# Mutating a minibinder against an ESX-1 secretion-associated protein

The starting design is a 68-residue minibinder, two helices joined by a loop, with no settled position on its target in the prediction. That target is an ESX-1 secretion-associated protein from Pseudonocardiaceae. All structures and binding effects here are computed, so none should be taken as an experimental result.

Target sequence: MANFSADPRAMEVIAEGYSSIAAKMYQICELGQDRVDLLLEACGDDEMGEEIKGNLHAPAAKIEGAFTSISTVVENQTNVTKGMAAQLAAAESANVVNVHKGLKR

Starting binder: MKKKKKKKILKKLIKDVKLLASFLEDIIKDIDSNEDFRPFRAYFRAALYALYKFIKAIEEELKEKKKE

Modelled complex:
Amino acid sequence: MANFSADPRAMEVIAEGYSSIAAKMYQICELGQDRVDLLLEACGDDEMGEEIKGNLHAPAAKIEGAFTSISTVVENQTNVTKGMAAQLAAAESANVVNVHKGLKR
Amino acid sequence: MKKKKKKKILKKLIKDVKLLASFLEDIIKDIDSNEDFRPFRAYFRAALYALYKFIKAIEEELKEKKKE
């Protein structure tokens, strides 16, 4: 979307799409954690294990961090977008009510 | 630790990491095809690239048995 739409329904659709991606990222984070555990088991405590751990641990940790950061960012964007949609919907309802009513205090 | 056992574990690890990469590739197709997901594109691509580098590093460990 080149510019944000003020349509709350469009924002809700976008937020639902973000939620679907977040759910997939959660599954990937769980699977990725199991792979770090498997890597640690493979390393053992001998010289070959220490060399493998030294070569692979940092990239594995970066992957886990990236997946966790992505899940957090997507979840935060989902919540913000849903909140904005709710505020816009409330403002639209207030404007419609004011136009149709003639009465004020 | 026995070399055969470590090699079996690393082969299992690389198979599972390739599966992870394939899941992420599918998500990236959705992200690339939808402009609403533009803010996420760089994050997901960086994660995929890190997975590819990890796979390559495991492949090197499977080939190279000696320190150089």

Each variant mutates the working design, the best binder so far, and is compared with it.

## Glu61→Gln

Q: Binder Glu61, in helix 2, has no reliable contacts yet. What does neutral glutamine do?

A: Predicted binding is about the same. The binder remains unplaced, and Glu61 stays.

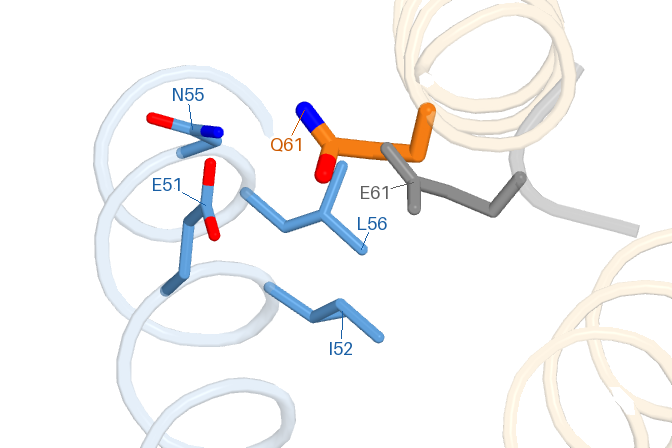
Glu61→Gln, with the old side chain gray, the new one orange, and target Glu51, Ile52, Asn55 and Leu56 blue. These views use one predicted model apiece and draw its polar contacts as dashes; the text goes by what most predictions agree on, which may be fewer bonds.

## Leu13→Met + Glu35→Phe

Q: Neither Leu13 in helix 1 nor Glu35 in the loop has a defined partner. Do methionine and phenylalanine change anything?

A: The prediction comes out roughly level. No clear binding arrangement emerges, so the starting design stands.

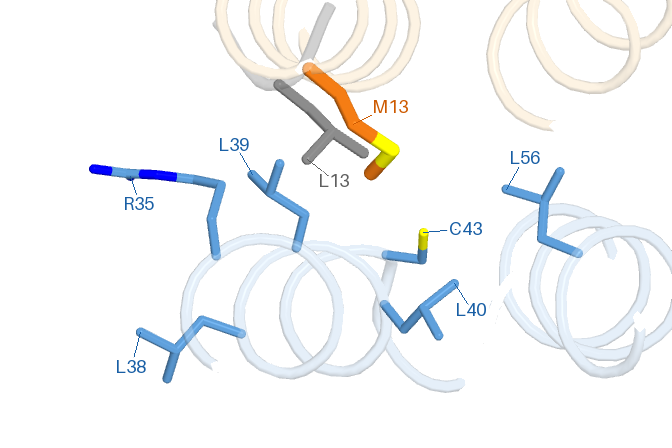
Leu13→Met near target Arg35, Leu38, Leu39 and Leu40.

## Asp30→Glu

Q: Asp30, in helix 1, also lacks assignable contacts. What if its side chain grows by one carbon?

A: Predicted binding is stronger, and this becomes the working design. The binder now settles into place, with Glu30 forming a salt bridge to target Lys24. The extra reach probably helps the opposite charges meet.

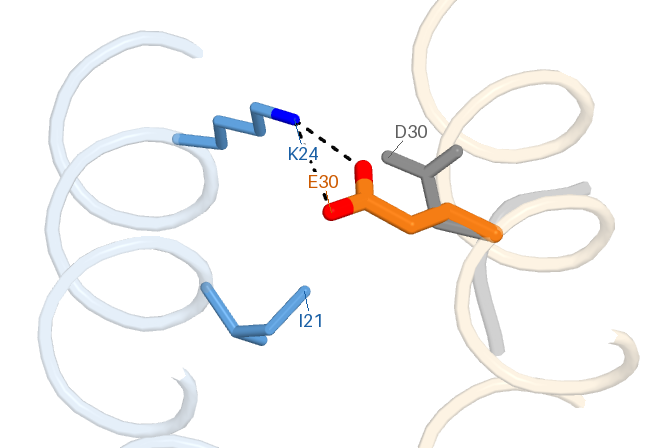
Asp30→Glu beside target Ile21 and Lys24.

## Lys6→Met + Phe54→Trp

Q: In helix 1, Lys6 touches target Met48 and Ile52 and pairs with Glu51. In helix 2, Phe54 nestles among target Val36, Leu56, Pro59, Ala60 and Ile63. How do methionine and tryptophan fare?

A: They come out behind in the prediction and are dropped. The binder's placement becomes uncertain, perhaps through the lost salt bridge, an oversized ring, or both.

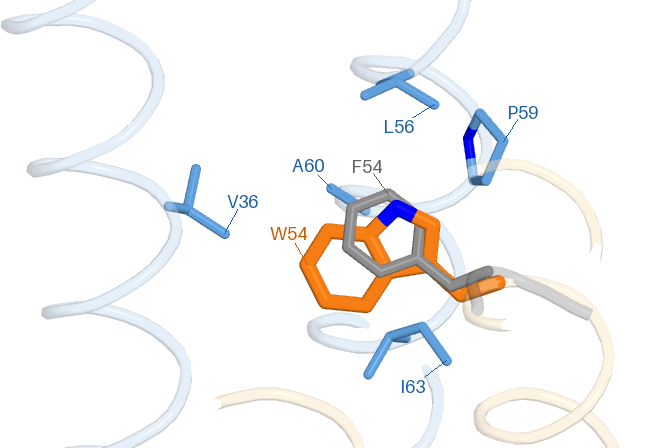
Phe54→Trp among target Val36, Leu56, Pro59, Ala60 and Ile63.

## Lys12→Glu + Leu20→Met

Q: Along helix 1, Lys12 grazes target Leu39, while Leu20 rests on target Leu31 and Gly32. What comes of a charge reversal plus a flexible methionine?

A: The pair comes out ahead in the prediction and is kept. Glu12 lies against target Leu39 and forms a salt bridge with Arg35, while Met20 meets target Ile28, Gly32 and Phe67. Charge matching and nonpolar packing could each contribute.

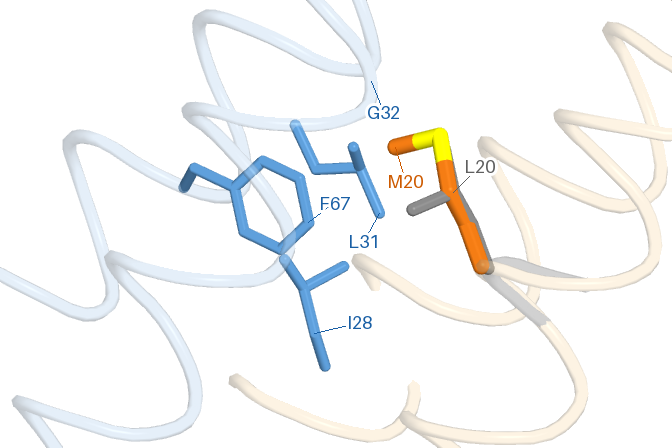
Leu20→Met with target Ile28, Leu31, Gly32 and Phe67.

## Glu12→Asn + Phe23→Leu

Q: Glu12 now engages target Arg35 and Leu39, and Phe23, further along helix 1, covers target Ile28. What happens with the smaller asparagine and leucine?

A: Predicted binding is far weaker, so neither stays. The binder no longer docks reliably. Losing either the charge pair or the aromatic surface might be responsible.

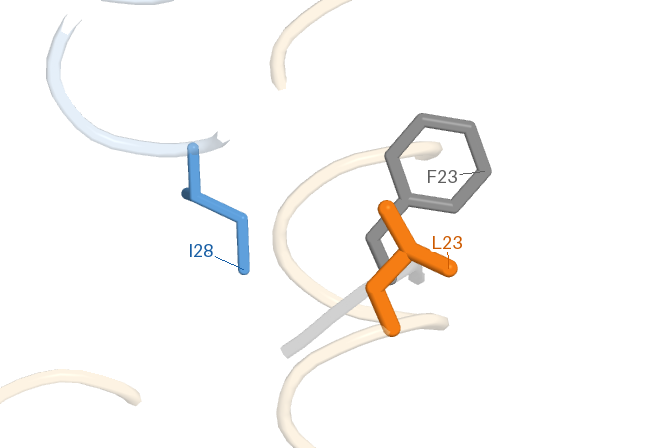
Phe23→Leu next to target Ile28.

## Phe54→Leu

Q: Phe54 occupies the nonpolar pocket around target Val36, Leu56 and Ile63. How does leucine compare?

A: It falls far behind in the prediction, and Phe54 remains. No dependable pose survives, which suggests that being hydrophobic is not enough here and that the pocket needs the ring's size and flat shape.

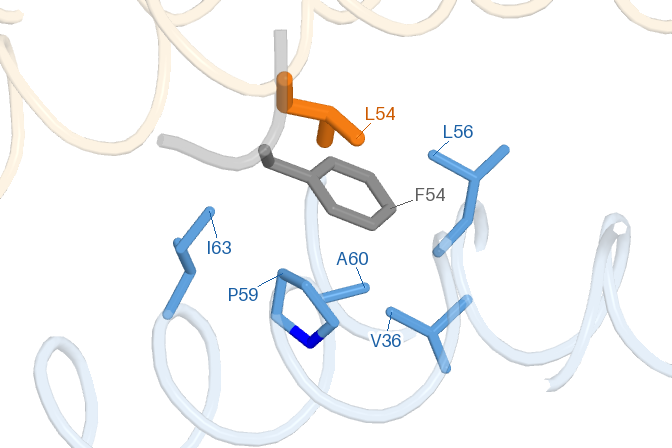
Phe54→Leu amid target Val36, Leu56, Pro59, Ala60 and Ile63.

## Leu24→Gln + Phe54→Trp

Q: Leu24, in helix 1, brushes target Ile28 and Phe67. What if it becomes glutamine while tryptophan takes over Phe54's pocket?

A: Predicted binding is much weaker, and both are discarded. The binder's position is again unresolved. A polar amide may suit those oily neighbors poorly, and tryptophan may crowd the pocket, but the effects cannot be separated.

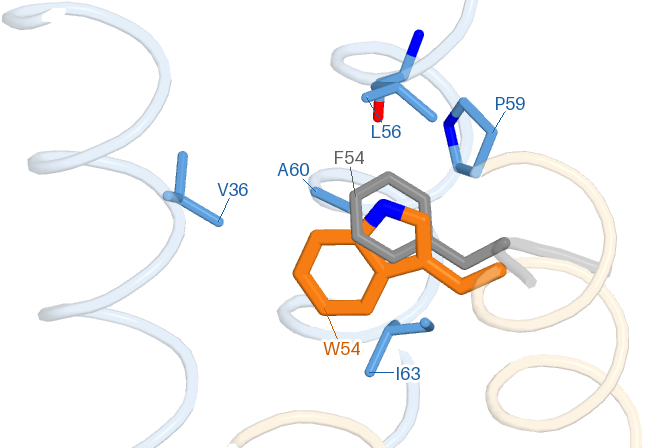
Phe54→Trp with target Val36, Leu56, Pro59, Ala60 and Ile63.

## Ala50→His

Q: Ala50, in helix 2, sits against target Lys62 and Ile63. What does a larger, polar ring do there?

A: Histidine comes out ahead in the prediction and joins the working design. It touches the same target residues, so the contacts alone do not explain the gain. It may simply cover them more fully.

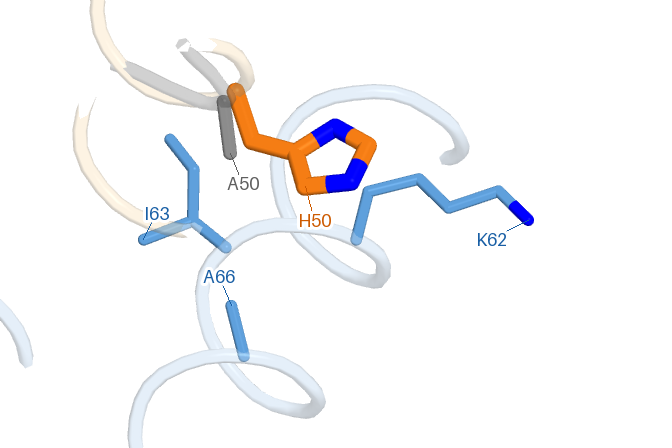
Ala50→His beside target Lys62, Ile63 and Ala66.

## Asp36→Trp + Tyr43→Leu + His50→Phe + Leu51→Ile

Q: Loop residue Asp36 touches target Ile14 and makes a backbone hydrogen bond to Tyr18. In helix 2, Tyr43 meets target Ser69 and Val73, His50 meets target Lys62 and Ile63, and Leu51 shares that Ile63. How does a more hydrophobic set perform?

A: Far weaker predicted binding rules the set out. With no trustworthy pose and all these changes made together, no single mutation can be blamed.

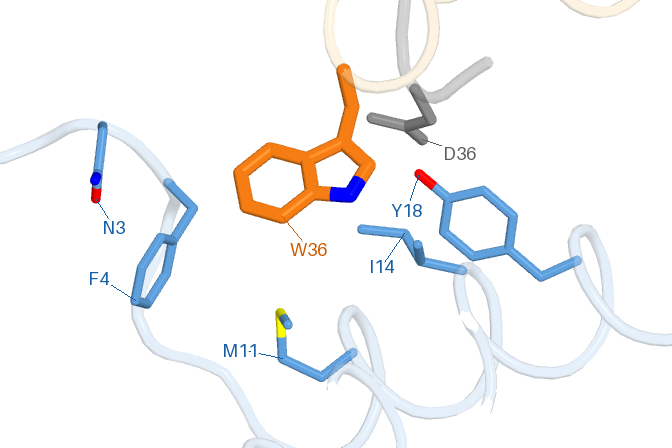
Asp36→Trp near target Met11, Ile14 and Tyr18.

## Glu12→Trp + Leu13→Ile

Q: Glu12 pairs with target Arg35, Leu13 contacts target Val36, and both touch target Leu39. What do tryptophan and isoleucine make of this patch?

A: The variant trails in the prediction and is set aside. Trp12 finds no lasting partner, Ile13 keeps only target Leu39, and binder Ile9 loses its contact with that residue. The missing salt bridge and thinner packing are both plausible causes.

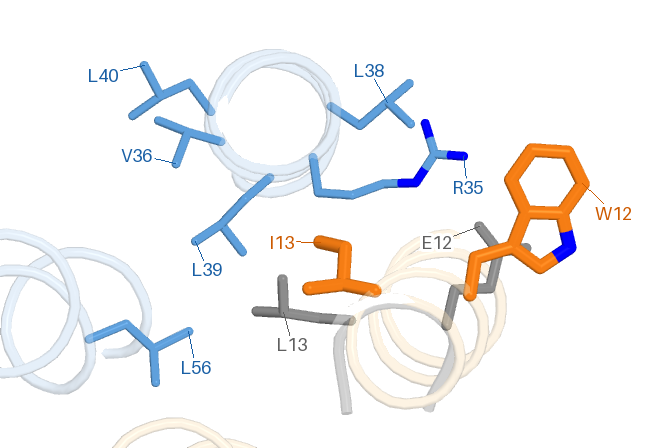
Glu12→Trp + Leu13→Ile near target Arg35, Val36 and Leu39.

## Phe54→Met

Q: Phe54 lies between target Val36 and the stretch from Leu56 to Ile63. What about a side chain that can bend, like methionine?

A: Predicted binding is far weaker, so phenylalanine stays. As with leucine, the binder loses its defined seat, supporting the idea that this pocket prefers a rigid ring.

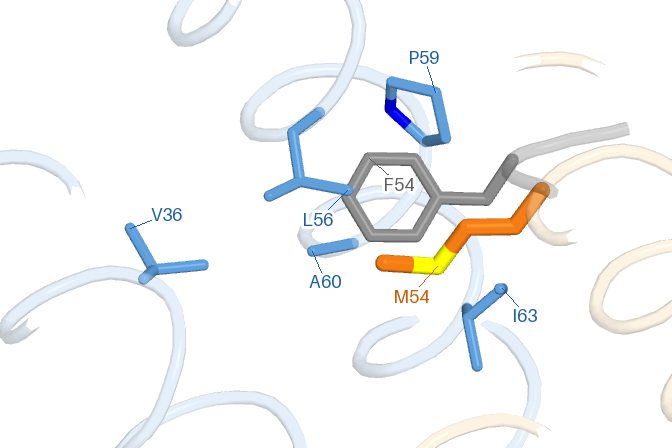
Phe54→Met among target Val36, Leu56, Pro59, Ala60 and Ile63.

## Glu61→Val

Q: Glu61 now leans on target Asn55 and hydrogen-bonds to it. Does switching to valine matter?

A: The prediction is essentially unchanged, and Glu61 is retained. Val61 touches target Glu51 and Asn55 without the hydrogen bond. Binder Lys6 and Lys7 gain target Ala42 and Met48 respectively, while binder Lys6 and Ile9 lose target Ile52 and Leu39. The shifts may cancel out.

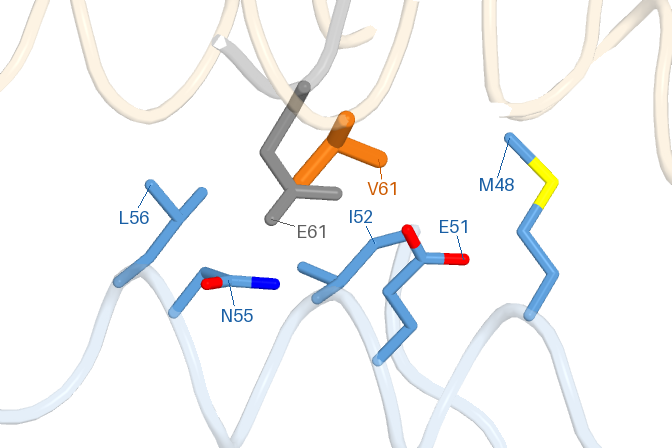
Glu61→Val near target Glu51, Asn55 and Leu56.

## Tyr43→Arg

Q: Tyr43 lies across target Ser69 and Val73. What follows when charged arginine replaces it?

A: The variant lands far behind in the prediction and is dropped. Arg43 touches target Ile70 instead, and binder Leu24 gains contact with target Phe67. A flexible, charged chain probably cannot replace the ring's broad packing surface.

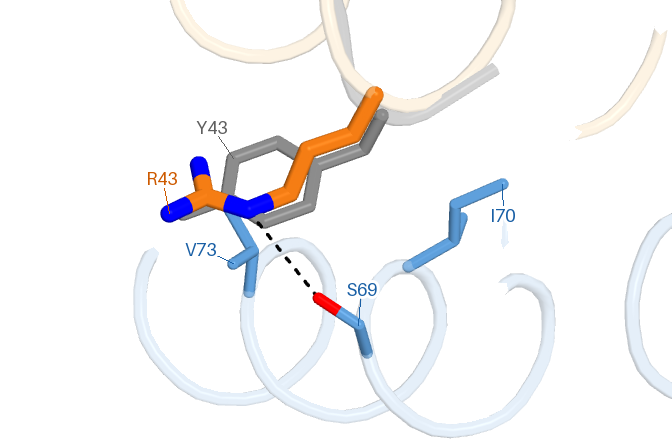
Tyr43→Arg with target Ser69, Ile70 and Val73.

## His50→Asp

Q: His50 rests on target Lys62 and Ile63. How does a negative charge fare beside that lysine?

A: Predicted binding is weaker, so His50 stays. Asp50 only skims target Lys62, Ile63 and Ala66 and forms no salt bridge, though binder Glu61 picks up target Leu56. Coverage seems to matter more here than opposite charge.

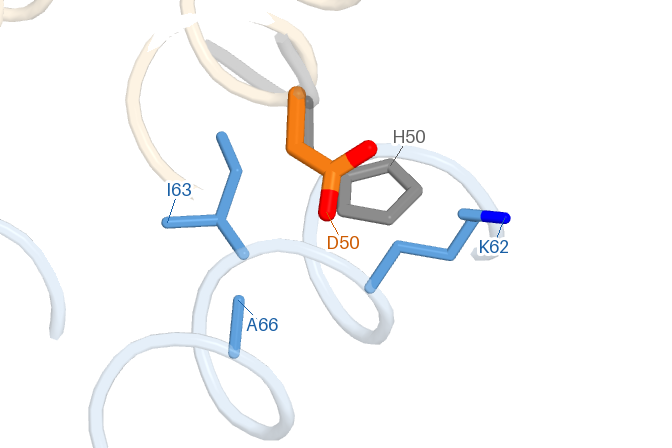
His50→Asp beside target Lys62, Ile63 and Ala66.

## Lys65→Arg

Q: Lys65, near the end of helix 2, has no consistent target contact. Is arginine, with the same charge, any different?

A: It comes out ahead in the prediction and is carried forward. Arg65 lies against target Met48 and Ile52 and forms a salt bridge with Glu51, probably helped by its longer reach and broad tip. Binder Ile27 and Glu61 also gain target Ile28 and Leu56 respectively.

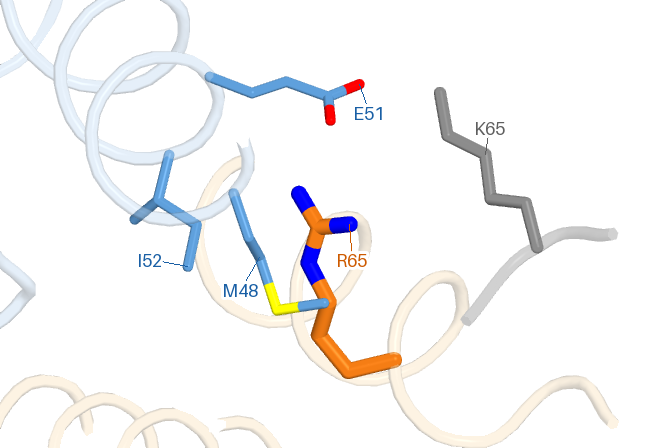
Lys65→Arg near target Met48, Glu51 and Ile52, with the old binder laid onto the new pose.

## Asp16→Val + Leu24→Ile + Phe40→Leu + Glu64→Lys

Q: In helix 1, Asp16 forms a salt bridge with target Arg35, and Leu24 touches target Ile28. In helix 2, Phe40 contacts target Tyr18, Val73, Val74 and Gln77, while Glu64 has no regular partner. What does changing all four do?

A: Predicted binding is stronger, and all four are kept. Val16 gives up the salt bridge but contacts target Gly32 and Arg35. Ile24 spans target Met25, Ile28 and Phe67, Leu40 trades target Gln77 for Ile21, and Lys64 grazes target Glu51 and Asn55. Broader nonpolar packing may explain the gain, though no mutation can be singled out.

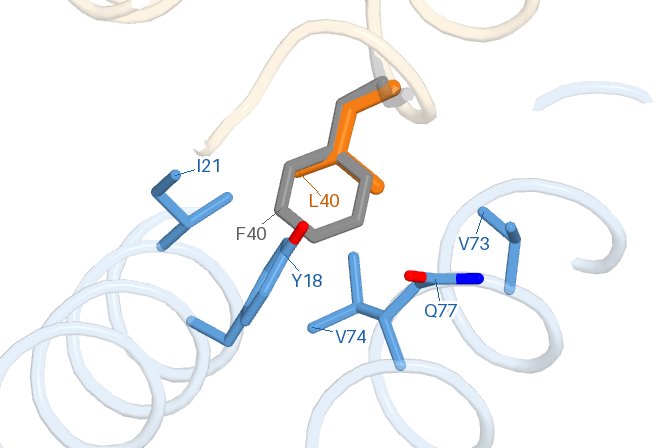
Phe40→Leu among target Tyr18, Ile21, Val73, Val74 and Gln77.

## The resulting design

The best design combines Lys12→Glu + Asp16→Val + Leu20→Met + Leu24→Ile + Asp30→Glu + Phe40→Leu + Ala50→His + Glu64→Lys + Lys65→Arg. Its predicted binding is far stronger than the starting design's, and its interface is modelled with confidence.

Final binder: MKKKKKKKILKELIKVVKLMASFIEDIIKEIDSNEDFRPLRAYFRAALYHLYKFIKAIEEELKKRKKE

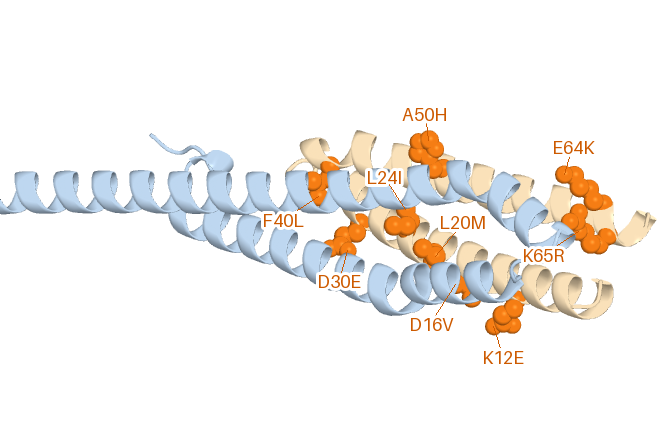
The final complex, with the target pale blue, the binder pale orange, and side chains that differ from the start as orange spheres.

## What this target wants

The predictions favor a long hydrophobic face across both binder helices. Phe54 is its clearest anchor, in the pocket around target Val36, Leu56 and Ile63, and Tyr43 supplies another ring over target Ser69 and Val73. Binder Leu13, Met20, Ile24 and Leu40 extend the face, though none was tested alone. At binder position 50, histidine is favored over alanine or aspartate.

Around that core, the predictions favor long, complementary charged side chains: binder Glu30 for target Lys24, binder Arg65 for target Glu51 and, less certainly, binder Glu12 for target Arg35. Binder position 61 appears tolerant.

The predictions argue against leucine or methionine at binder position 54, arginine at 43 and aspartate at 50. Tryptophan at 54 and replacing Glu12 also look unfavorable, although both were tried only alongside other mutations.